# Fitting a nanobody to a head-tail adaptor protein

A tyrosine sat on a short helical stretch of the head-tail adaptor protein, touched by all three binding loops (CDRs) of the starting nanobody. It belonged to a site rich in aromatic side chains, the target of this design run. All structures here were modeled, so every effect on binding is a prediction rather than a measurement.

Target sequence: MTNTLNGWEVPLTLKRIKQSIIDGDSVKTEEIINFQGVFQPLRDDQLQFKPEGQRSWSWYWIHAKAGTLNLQTQDKIEFQGTRYKVMSVKDYSLYGYIEYQVILDYE

Starting nanobody: DVQLQESGGGSVQAGGSLTLSCTASGLTYGLYVTGWYRQAPGKERELIATISNIGDINYKDSVQGRFIITRDNTGDNTKSTVTLQMNRLKPEDTAVYYCNTLNLGYAEETWGQGTRVTVSS

Predicted starting complex, target first:
């Protein structure tokens, strides 16, 4: 891990629902992991590449250091009390980062 | 539009040092990574060092400990100068060196024109 003098990273929280079997019963638990990432809105010129029905959604990138956390599509991210859903993952690990695209979670 | 200006290449004897400079202008808001690539004659271009605008640094093993990448610390996000200090140079470091800036969010790349480094034995 590199040392960070973080001018742009913010604290983020992963909340992931896990299902497990305990004594034969299906049990849901919530995994909570805090991490750091760079949180930025998409520009209008990036939104034009989204499917037409999705362009009005509130889209954001999260860039997180590679090797710290492996977010998956449909994971929920919380930032400052607002919830977001992970929609896609792009691997920039050659540069030390993973890019996640997320939307404001309307649920 | 992002524009890159490279400088600092040249010839040096083995064991010597050179400093490459890459000045980017026209940078916009976002997470970006500036990298140095090199291409020796007959070889594939290879990434050797990167530095992000938030300070993360990565080196290829072949240059780790000999090359030092730094970025200016000014608050002006429209301009940036990245420096590659190359120490204890070897003949196998002979290559054309390219500066590259990648805006991660937009997958937008800009390449420099390249600067030749020659290391004689």
């Amino acid at each position: 891990m590199t040392n960070t003098l973080n001018g742009w990273e913010v604290p983020l929280t992963l909340k992931r629902i896990k299902q497990s079997i305990i004594d034969g019963d299906s049990v849901k638990t919530e995994e909570i992991i805090n991490f750091q990432g760079v949180f930025q809105p998409l520009r209008d010129d990036q939104l034009q590449f989204k499917p037409e029905g999705q362009r009005s959604w509130s889209w954001y990138w999260i860039h997180a250091k590679a090797g710290t956390l492996n977010l998956q599509t449909q994971d929920k991210i919380e930032f400052q009390g607002t919830r977001y859903k992970v929609m896609s993952v792009k691997d920039y690990s050659l540069y030390g980062y993973i890019e996640y695209q997320v939307i404001l979670d309307y649920e | 539009d992002v524009q890159l200006q490279e400088s600092g290449g040249g010839s040096v004897q083995a064991g010597g040092s050179l400093t490459l400079s890459c000045t980017a202008s026209g940078l916009t808001y976002g997470l970006y990574v500036t990298g140095w690539y090199r291409q020796a004659p007959g070889k594939e271009r290879e990434l050797i060092a990167t530095i992000s605008n938030i300070g993360d640094i990565n080196y290829k093993d072949s240059v780790q400990g000999r090359f030092i990448i730094t970025r200016d610390n000014t608050g002006d996000n429209t301009k940036s100068t990245v420096t590659l200090q190359m120490n204890r140079l070897k003949p196998e470091d002979t290559a054309v060196y390219y500066c590259n800036t990648l805006n991660l969010g937009y997958a937008e790349e800009t390449w420099g024109q390249g600067t030749r480094v020659t290391v004689s034995s």

Residues are numbered sequentially along each chain, not by an antibody scheme. That tyrosine was the target's Tyr95. Each variant was built on, and compared with, the working design, meaning the best one so far.

Variant 1. D56K/L102T/Y106W changed three binder residues. Asp56 had paired with target Lys65 and hydrogen-bonded to Tyr97, close to Glu9. Leu102 had rested on target Tyr95, and Tyr106 on Arg43, Gln46 and Trp61. Together, the replacements sharply lowered predicted affinity. No reliable complex emerged. Lysine facing lysine may have been unfavorable, but the three effects could not be separated.

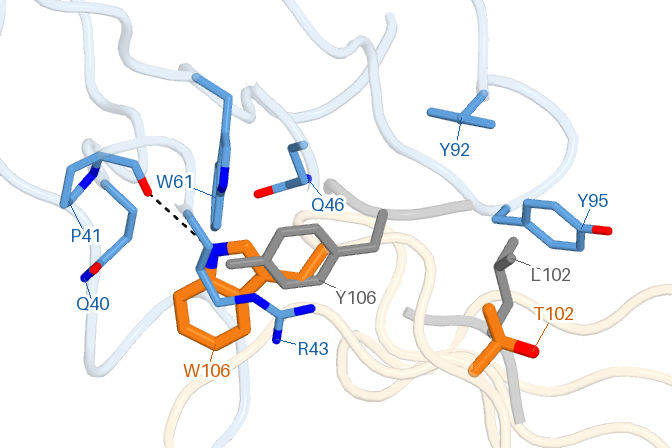
Y106W and L102T near target Arg43, Trp61 and Tyr95, with old side chains gray, new ones orange and target residues blue. Dashes in these pictures mark polar contacts in a single prediction; the text goes by what most predictions agree on, which may be fewer bonds.

Variant 2. G105L replaced a CDR3 glycine whose backbone hydrogen-bonded to target Trp61. The predicted consequence for complex formation was a large loss. The binder found no convincing pose, perhaps because this position needed glycine's small size or backbone freedom.

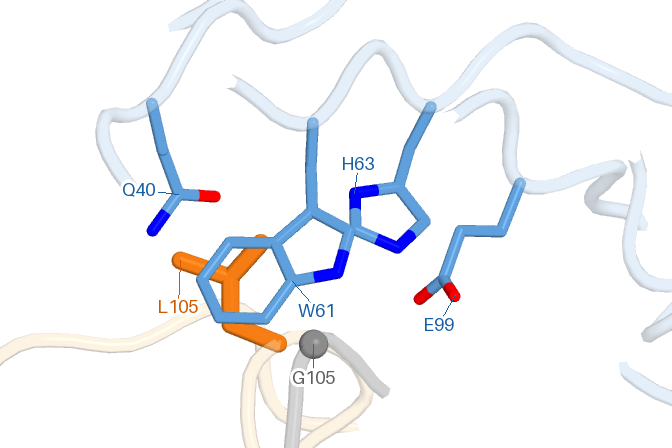
G105L, laid onto the earlier pose, with target Gln40, Trp61, His63 and Glu99.

Variant 3. Y29N/L31T/G55D altered CDR1 and CDR2. Binder Tyr29 had lain against target Trp8 and Gln40, and Leu31 against His63 and Tyr97, while Gly55 had no steady partner. Binding was expected to be stronger, and this became the working design. Asn29 and Thr31 kept those neighbors and added hydrogen bonds to Gln40 and His63, respectively; Asp55 remained unengaged. The pose shifted, giving binder Ser52 a bond to the Tyr95 backbone while framework Tyr37 and Leu47 lost their contacts. Small polar groups plausibly suited these polar partners, though no replacement was tested alone.

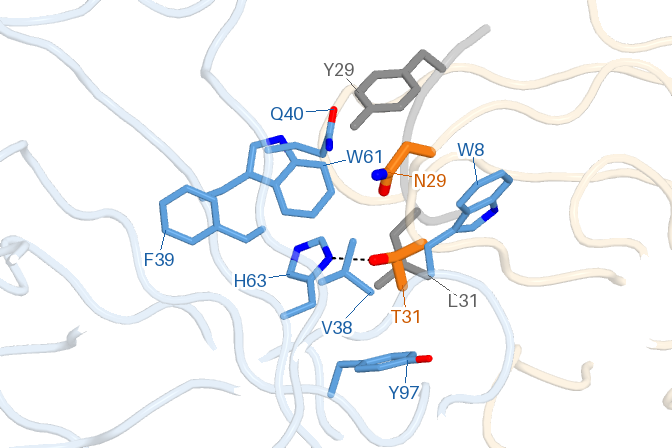
L31T and Y29N with target Trp8, Gln40, His63 and Tyr97.

Variant 4. T31L/Y106L/E108R replaced three hydrogen-bonding binder residues. Thr31 had bonded to target His63, Tyr106 to the Pro41 backbone, and Glu108 had formed a salt bridge with Arg43. The combination strongly disfavored binding in the model and yielded no dependable pose. Leucines could not supply those bonds, and the new arginine would probably repel Arg43.

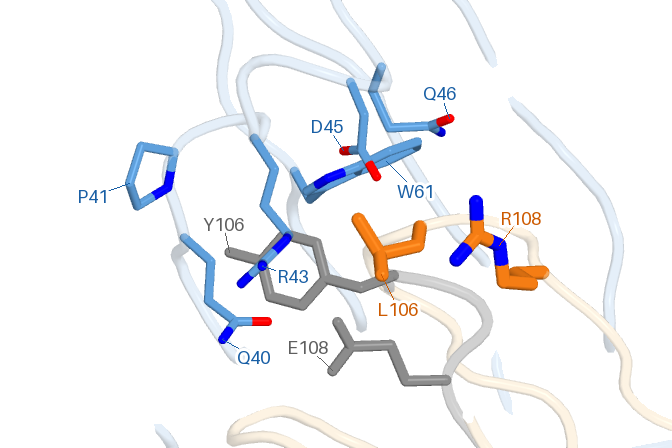
Y106L and E108R near target Pro41, Arg43, Gln46 and Trp61.

Variant 5. N29Y/Y32F changed binder Asn29, bonded to target Gln40, and Tyr32, which only grazed Trp8. Modeling suggested that the binder lost affinity. The restored Tyr29 bonded to the target's Phe39 backbone instead of Gln40, Phe32 stayed peripheral, and Ser52 lost its bond to Tyr95. Asparagine seemed the better fit at 29, although Phe32 may have contributed.

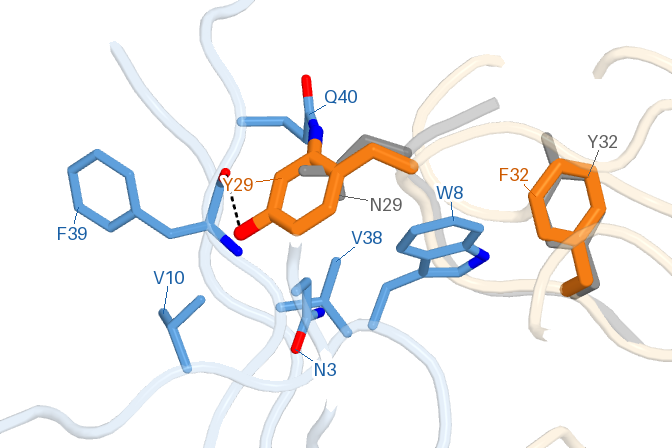
N29Y and Y32F with target Trp8, Phe39 and Gln40.

Variant 6. L104G removed a CDR3 side chain nestled among target His63, Tyr92 and Tyr95. Were it adopted, the target was predicted to be held far more weakly. No trustworthy pose remained. Glycine presumably left a gap among those rings and loosened the loop.

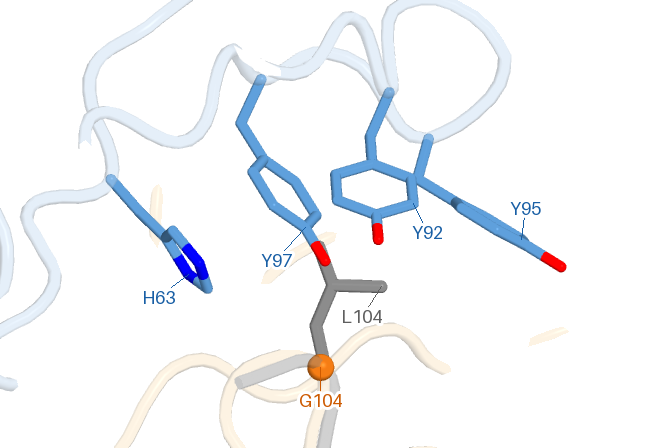
L104G with target His63, Tyr92, Tyr95 and Tyr97.

Variant 7. D56Y replaced the CDR2 aspartate, which by then lay against target Tyr95 and Gly96 without its original salt bridge. The replacement raised predicted affinity and joined the working design. Tyr56 kept both contacts and reached Leu94 as well. A broad ring likely covered this largely nonpolar patch better than an unpaired charge.

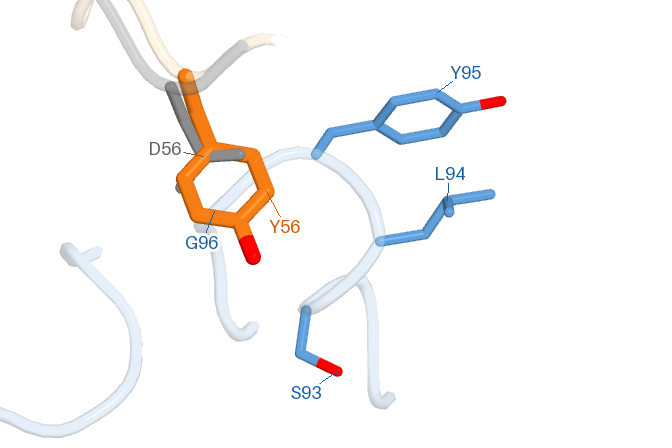
D56Y beside target Leu94, Tyr95 and Gly96.

Variant 8. N53M/I54L changed two CDR2 neighbors. Asn53 had barely reached target Tyr97, while Ile54 sat against Lys65, Gly96 and Tyr97. The computed result for complex formation was a gain, and both were carried forward. Met53 settled on target Trp8, Leu54 kept its predecessor's partners, and binder Ser52 and Asn58 added packing on Tyr95 and Leu94. Flexible methionine against a tryptophan ring was a plausible benefit, but the pair shared the credit.

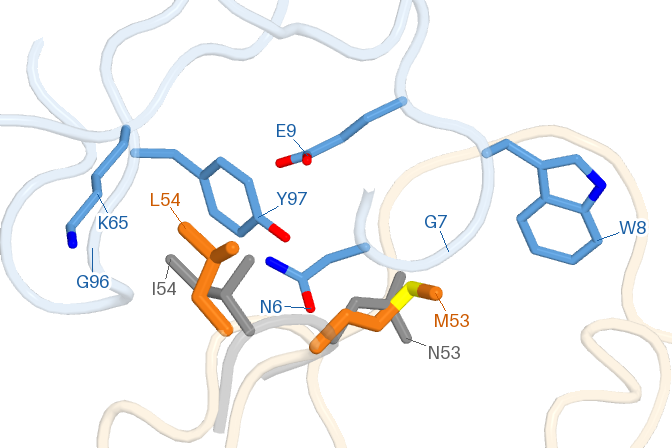
I54L and N53M with target Trp8, Lys65, Gly96 and Tyr97.

Variant 9. Y56L/Y106L exchanged two binder tyrosines. Tyr56 had covered target Tyr95 and Gly96; Tyr106 had bonded to Pro41 and leaned on Arg43, Gln46 and Trp61. Expected binding was much weaker than the working design's. Leu56 retained only Tyr95, Leu106 only Arg43, and binder Leu104 lost His63. Leucine apparently lacked the reach of the rings, as well as the hydroxyl at 106.

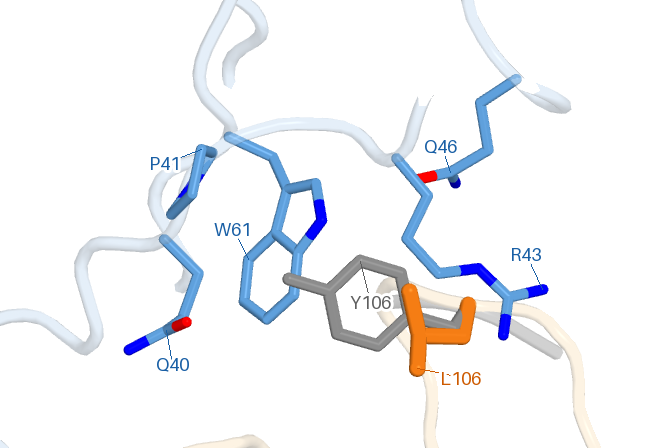
Y106L with target Pro41, Arg43, Gln46 and Trp61.

Variant 10. L104F/E108S altered the binder leucine among target His63, Tyr92 and Tyr95, and the glutamate paired with Arg43. These CDR3 replacements heavily disfavored predicted binding. Phe104 kept the tyrosines but lost His63, Ser108 hardly touched Arg43, and framework Asn77 lost its bond to the target's Gly7 backbone. Poorer fit, the missing salt bridge or both could have been responsible.

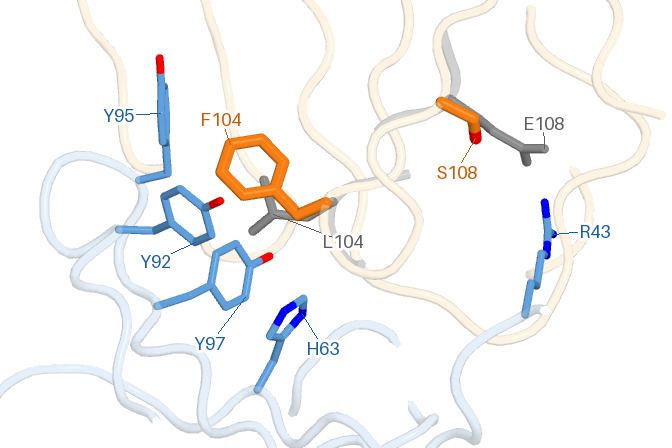
L104F and E108S with target Arg43, His63, Tyr92 and Tyr95.

Variant 11. G30I added a branched side chain where the binder's glycine had skimmed target Trp8, Val38 and Trp61. Modeling pointed to a large drop in affinity. Ile30 only brushed Trp8, while binder Asn29 lost Gln40 and Asn77 lost its bond to Gly7. Glycine probably allowed a CDR1 shape that positioned its neighbors.

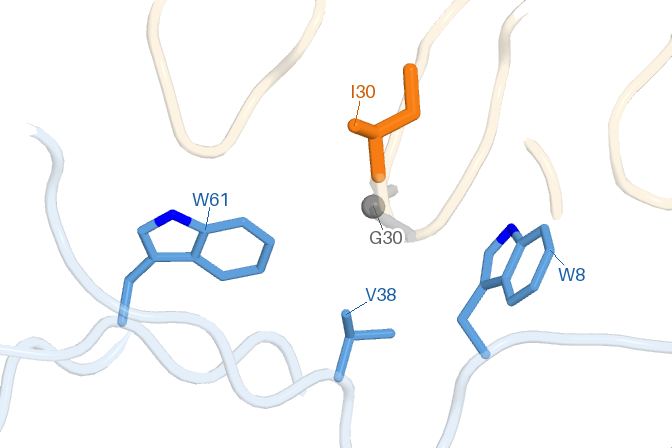
G30I near target Trp8, Val38 and Trp61.

Variant 12. L54H/G105D replaced binder Leu54, which rested on target Lys65, Gly96 and Tyr97, and Gly105, whose backbone now bonded to Gln46. With these adopted, the modeled grip on the target would be far weaker. No credible complex formed. The loss fitted the earlier hint that 105 favored glycine, though histidine may also have disturbed the packing at 54.

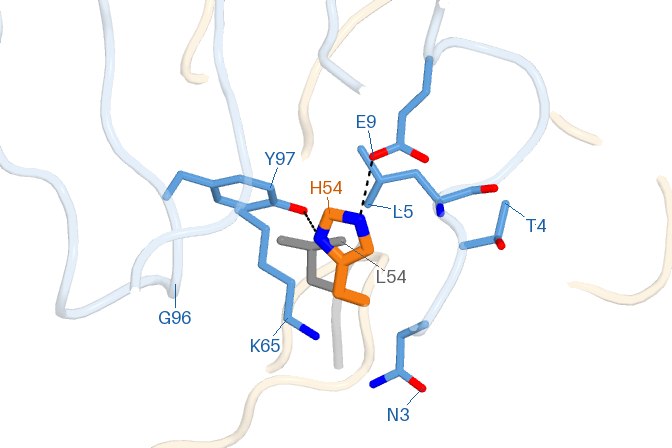
L54H near target Glu9, Lys65, Gly96 and Tyr97.

Variant 13. L27W/T50M enlarged two binder residues that had only lightly touched target Trp8 and Tyr95, respectively. The pair lowered predicted affinity. Both new side chains packed against those partners, but binder Asn77 lost its bond to Gly7. The added contact evidently did not pay, and whether that lost bond explained the decline was unclear.

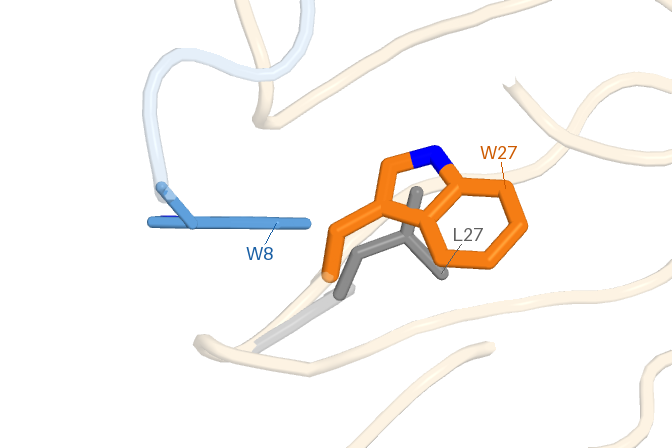
L27W beside target Trp8.

Variant 14. N29H/T31N/Y106T changed the binder residues that hydrogen-bonded to target Gln40, His63 and Pro41, respectively. The predicted effect on complex formation was a severe loss, with no reliable pose. All three newcomers could form hydrogen bonds, suggesting that length and geometry mattered beyond polarity.

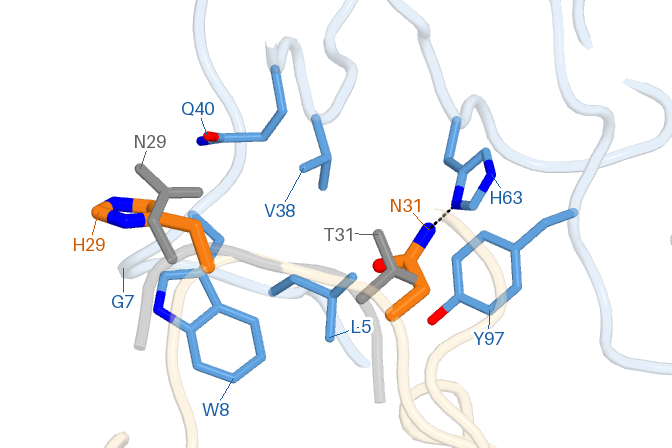
T31N and N29H near target Trp8, Gln40, His63 and Tyr97.

Variant 15. G105H put a polar ring on the CDR3 position whose backbone bonded to target Gln46. Binding was expected to be weaker than the working design's. His105 bonded to Gln46 and Glu99 and packed on Trp61, but binder Tyr106 lost both its Pro41 bond and its Trp61 contact. Histidine's own interactions may have softened the cost relative to leucine, yet they seemingly came at its neighbor's expense.

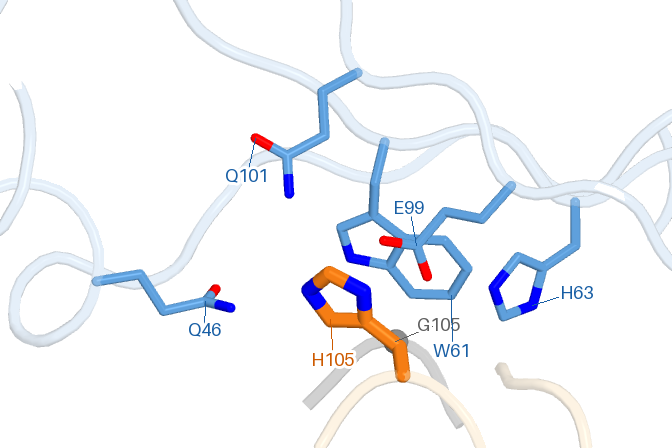
G105H with target Gln46, Trp61 and Glu99.

Variant 16. Y32W enlarged a CDR1 ring that had scarcely met target Trp8. Its predicted influence on binding was about neutral, and the working design kept tyrosine. Trp32 made the same glancing contact, so the extra surface probably went unused.

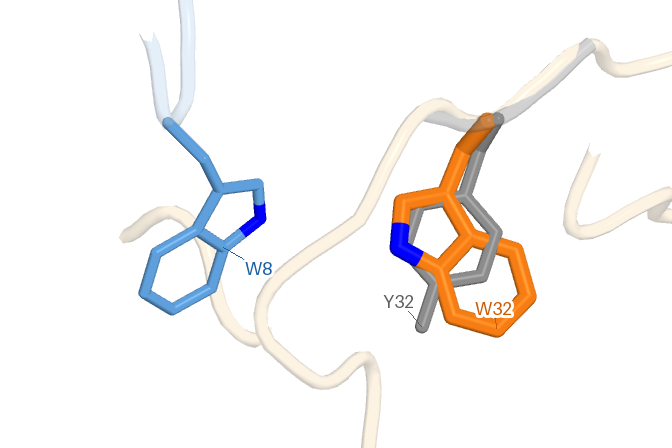
Y32W near target Trp8.

Variant 17. G30E/L54K/Y106I touched all three loops. Binder Gly30 had skimmed target Trp8, Val38 and Trp61; Leu54 had lain on Lys65, Gly96 and Tyr97; Tyr106 had spanned Pro41, Arg43, Gln46 and Trp61. Modeling suggested a steep loss of affinity and gave no convincing pose. A constrained CDR1, a lysine beside Lys65 and the missing ring were all possible causes.

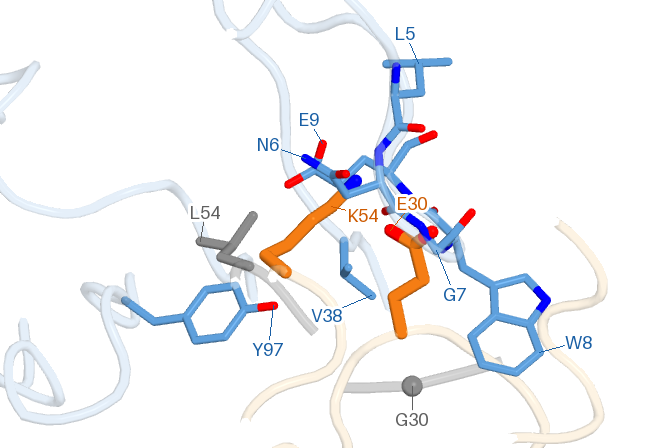
L54K and G30E, laid onto the earlier pose, with target Trp8, Glu9, Val38 and Tyr97.

Variant 18. T31V/S52L/L104W removed the binder hydroxyls bonded to target His63 and the Tyr95 backbone, and enlarged the leucine among His63, Tyr92 and Tyr95. Were these adopted, the target was predicted to be held more weakly. The binder took a different pose: Val31 grazed target Pro41, Leu52 moved onto Trp8 and Val10, and Trp104 made only faint contacts. Lost bonds and added bulk may together have dislodged it.

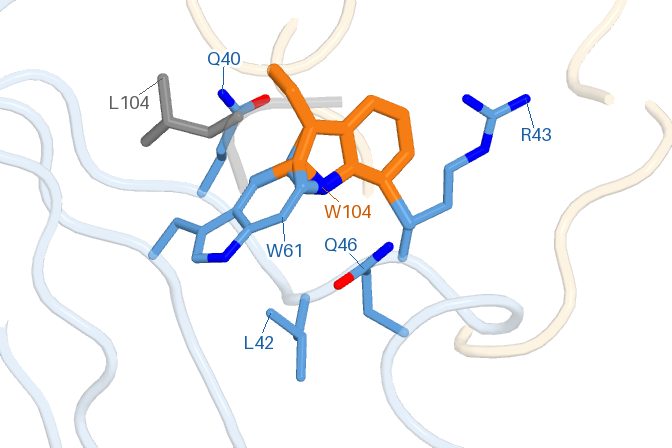
L104W, with the old binder laid onto the new pose, near target Gln40, Arg43, Gln46 and Trp61.

The best design overall was the one reached in variant 8, carrying Y29N/L31T/N53M/I54L/G55D/D56Y. Its interface was modeled with confidence, and it was predicted to bind far better than the starting nanobody.

Final nanobody: DVQLQESGGGSVQAGGSLTLSCTASGLTNGTYVTGWYRQAPGKERELIATISMLDYINYKDSVQGRFIITRDNTGDNTKSTVTLQMNRLKPEDTAVYYCNTLNLGYAEETWGQGTRVTVSS

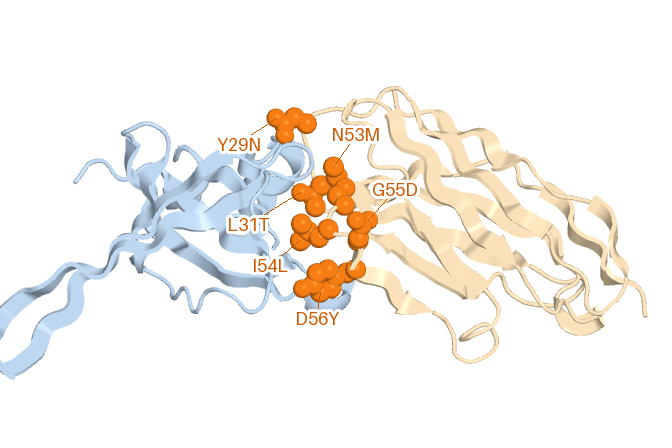
The final complex, with the target pale blue, the binder pale orange and side chains that differ from the start as orange spheres.

For this target, the predictions favored small polar side chains in CDR1: Asn29 facing target Gln40 and Thr31 facing His63. In CDR2, they favored Tyr56 over target Tyr95 and Gly96, nonpolar Met53 and Leu54 against Trp8 and Tyr97, and Ser52 bonded to the Tyr95 backbone. In CDR3, they favored Leu104 among the target's rings, Tyr106 reaching from Pro41 to Trp61, and acidic Glu108 opposite Arg43. Several of these preferences rested on combined replacements, so they were less certain individually.

The clearest things to avoid were replacing binder Gly30 or Gly105 with bulkier residues and stripping the side chain from Leu104. Variants that replaced Tyr106, placed positive charge near target Arg43 or Lys65, or lost the framework bond from Asn77 to target Gly7 also fared worse in the models. Extra bulk at the binder's fringe positions 27, 32 and 50 brought no predicted gain.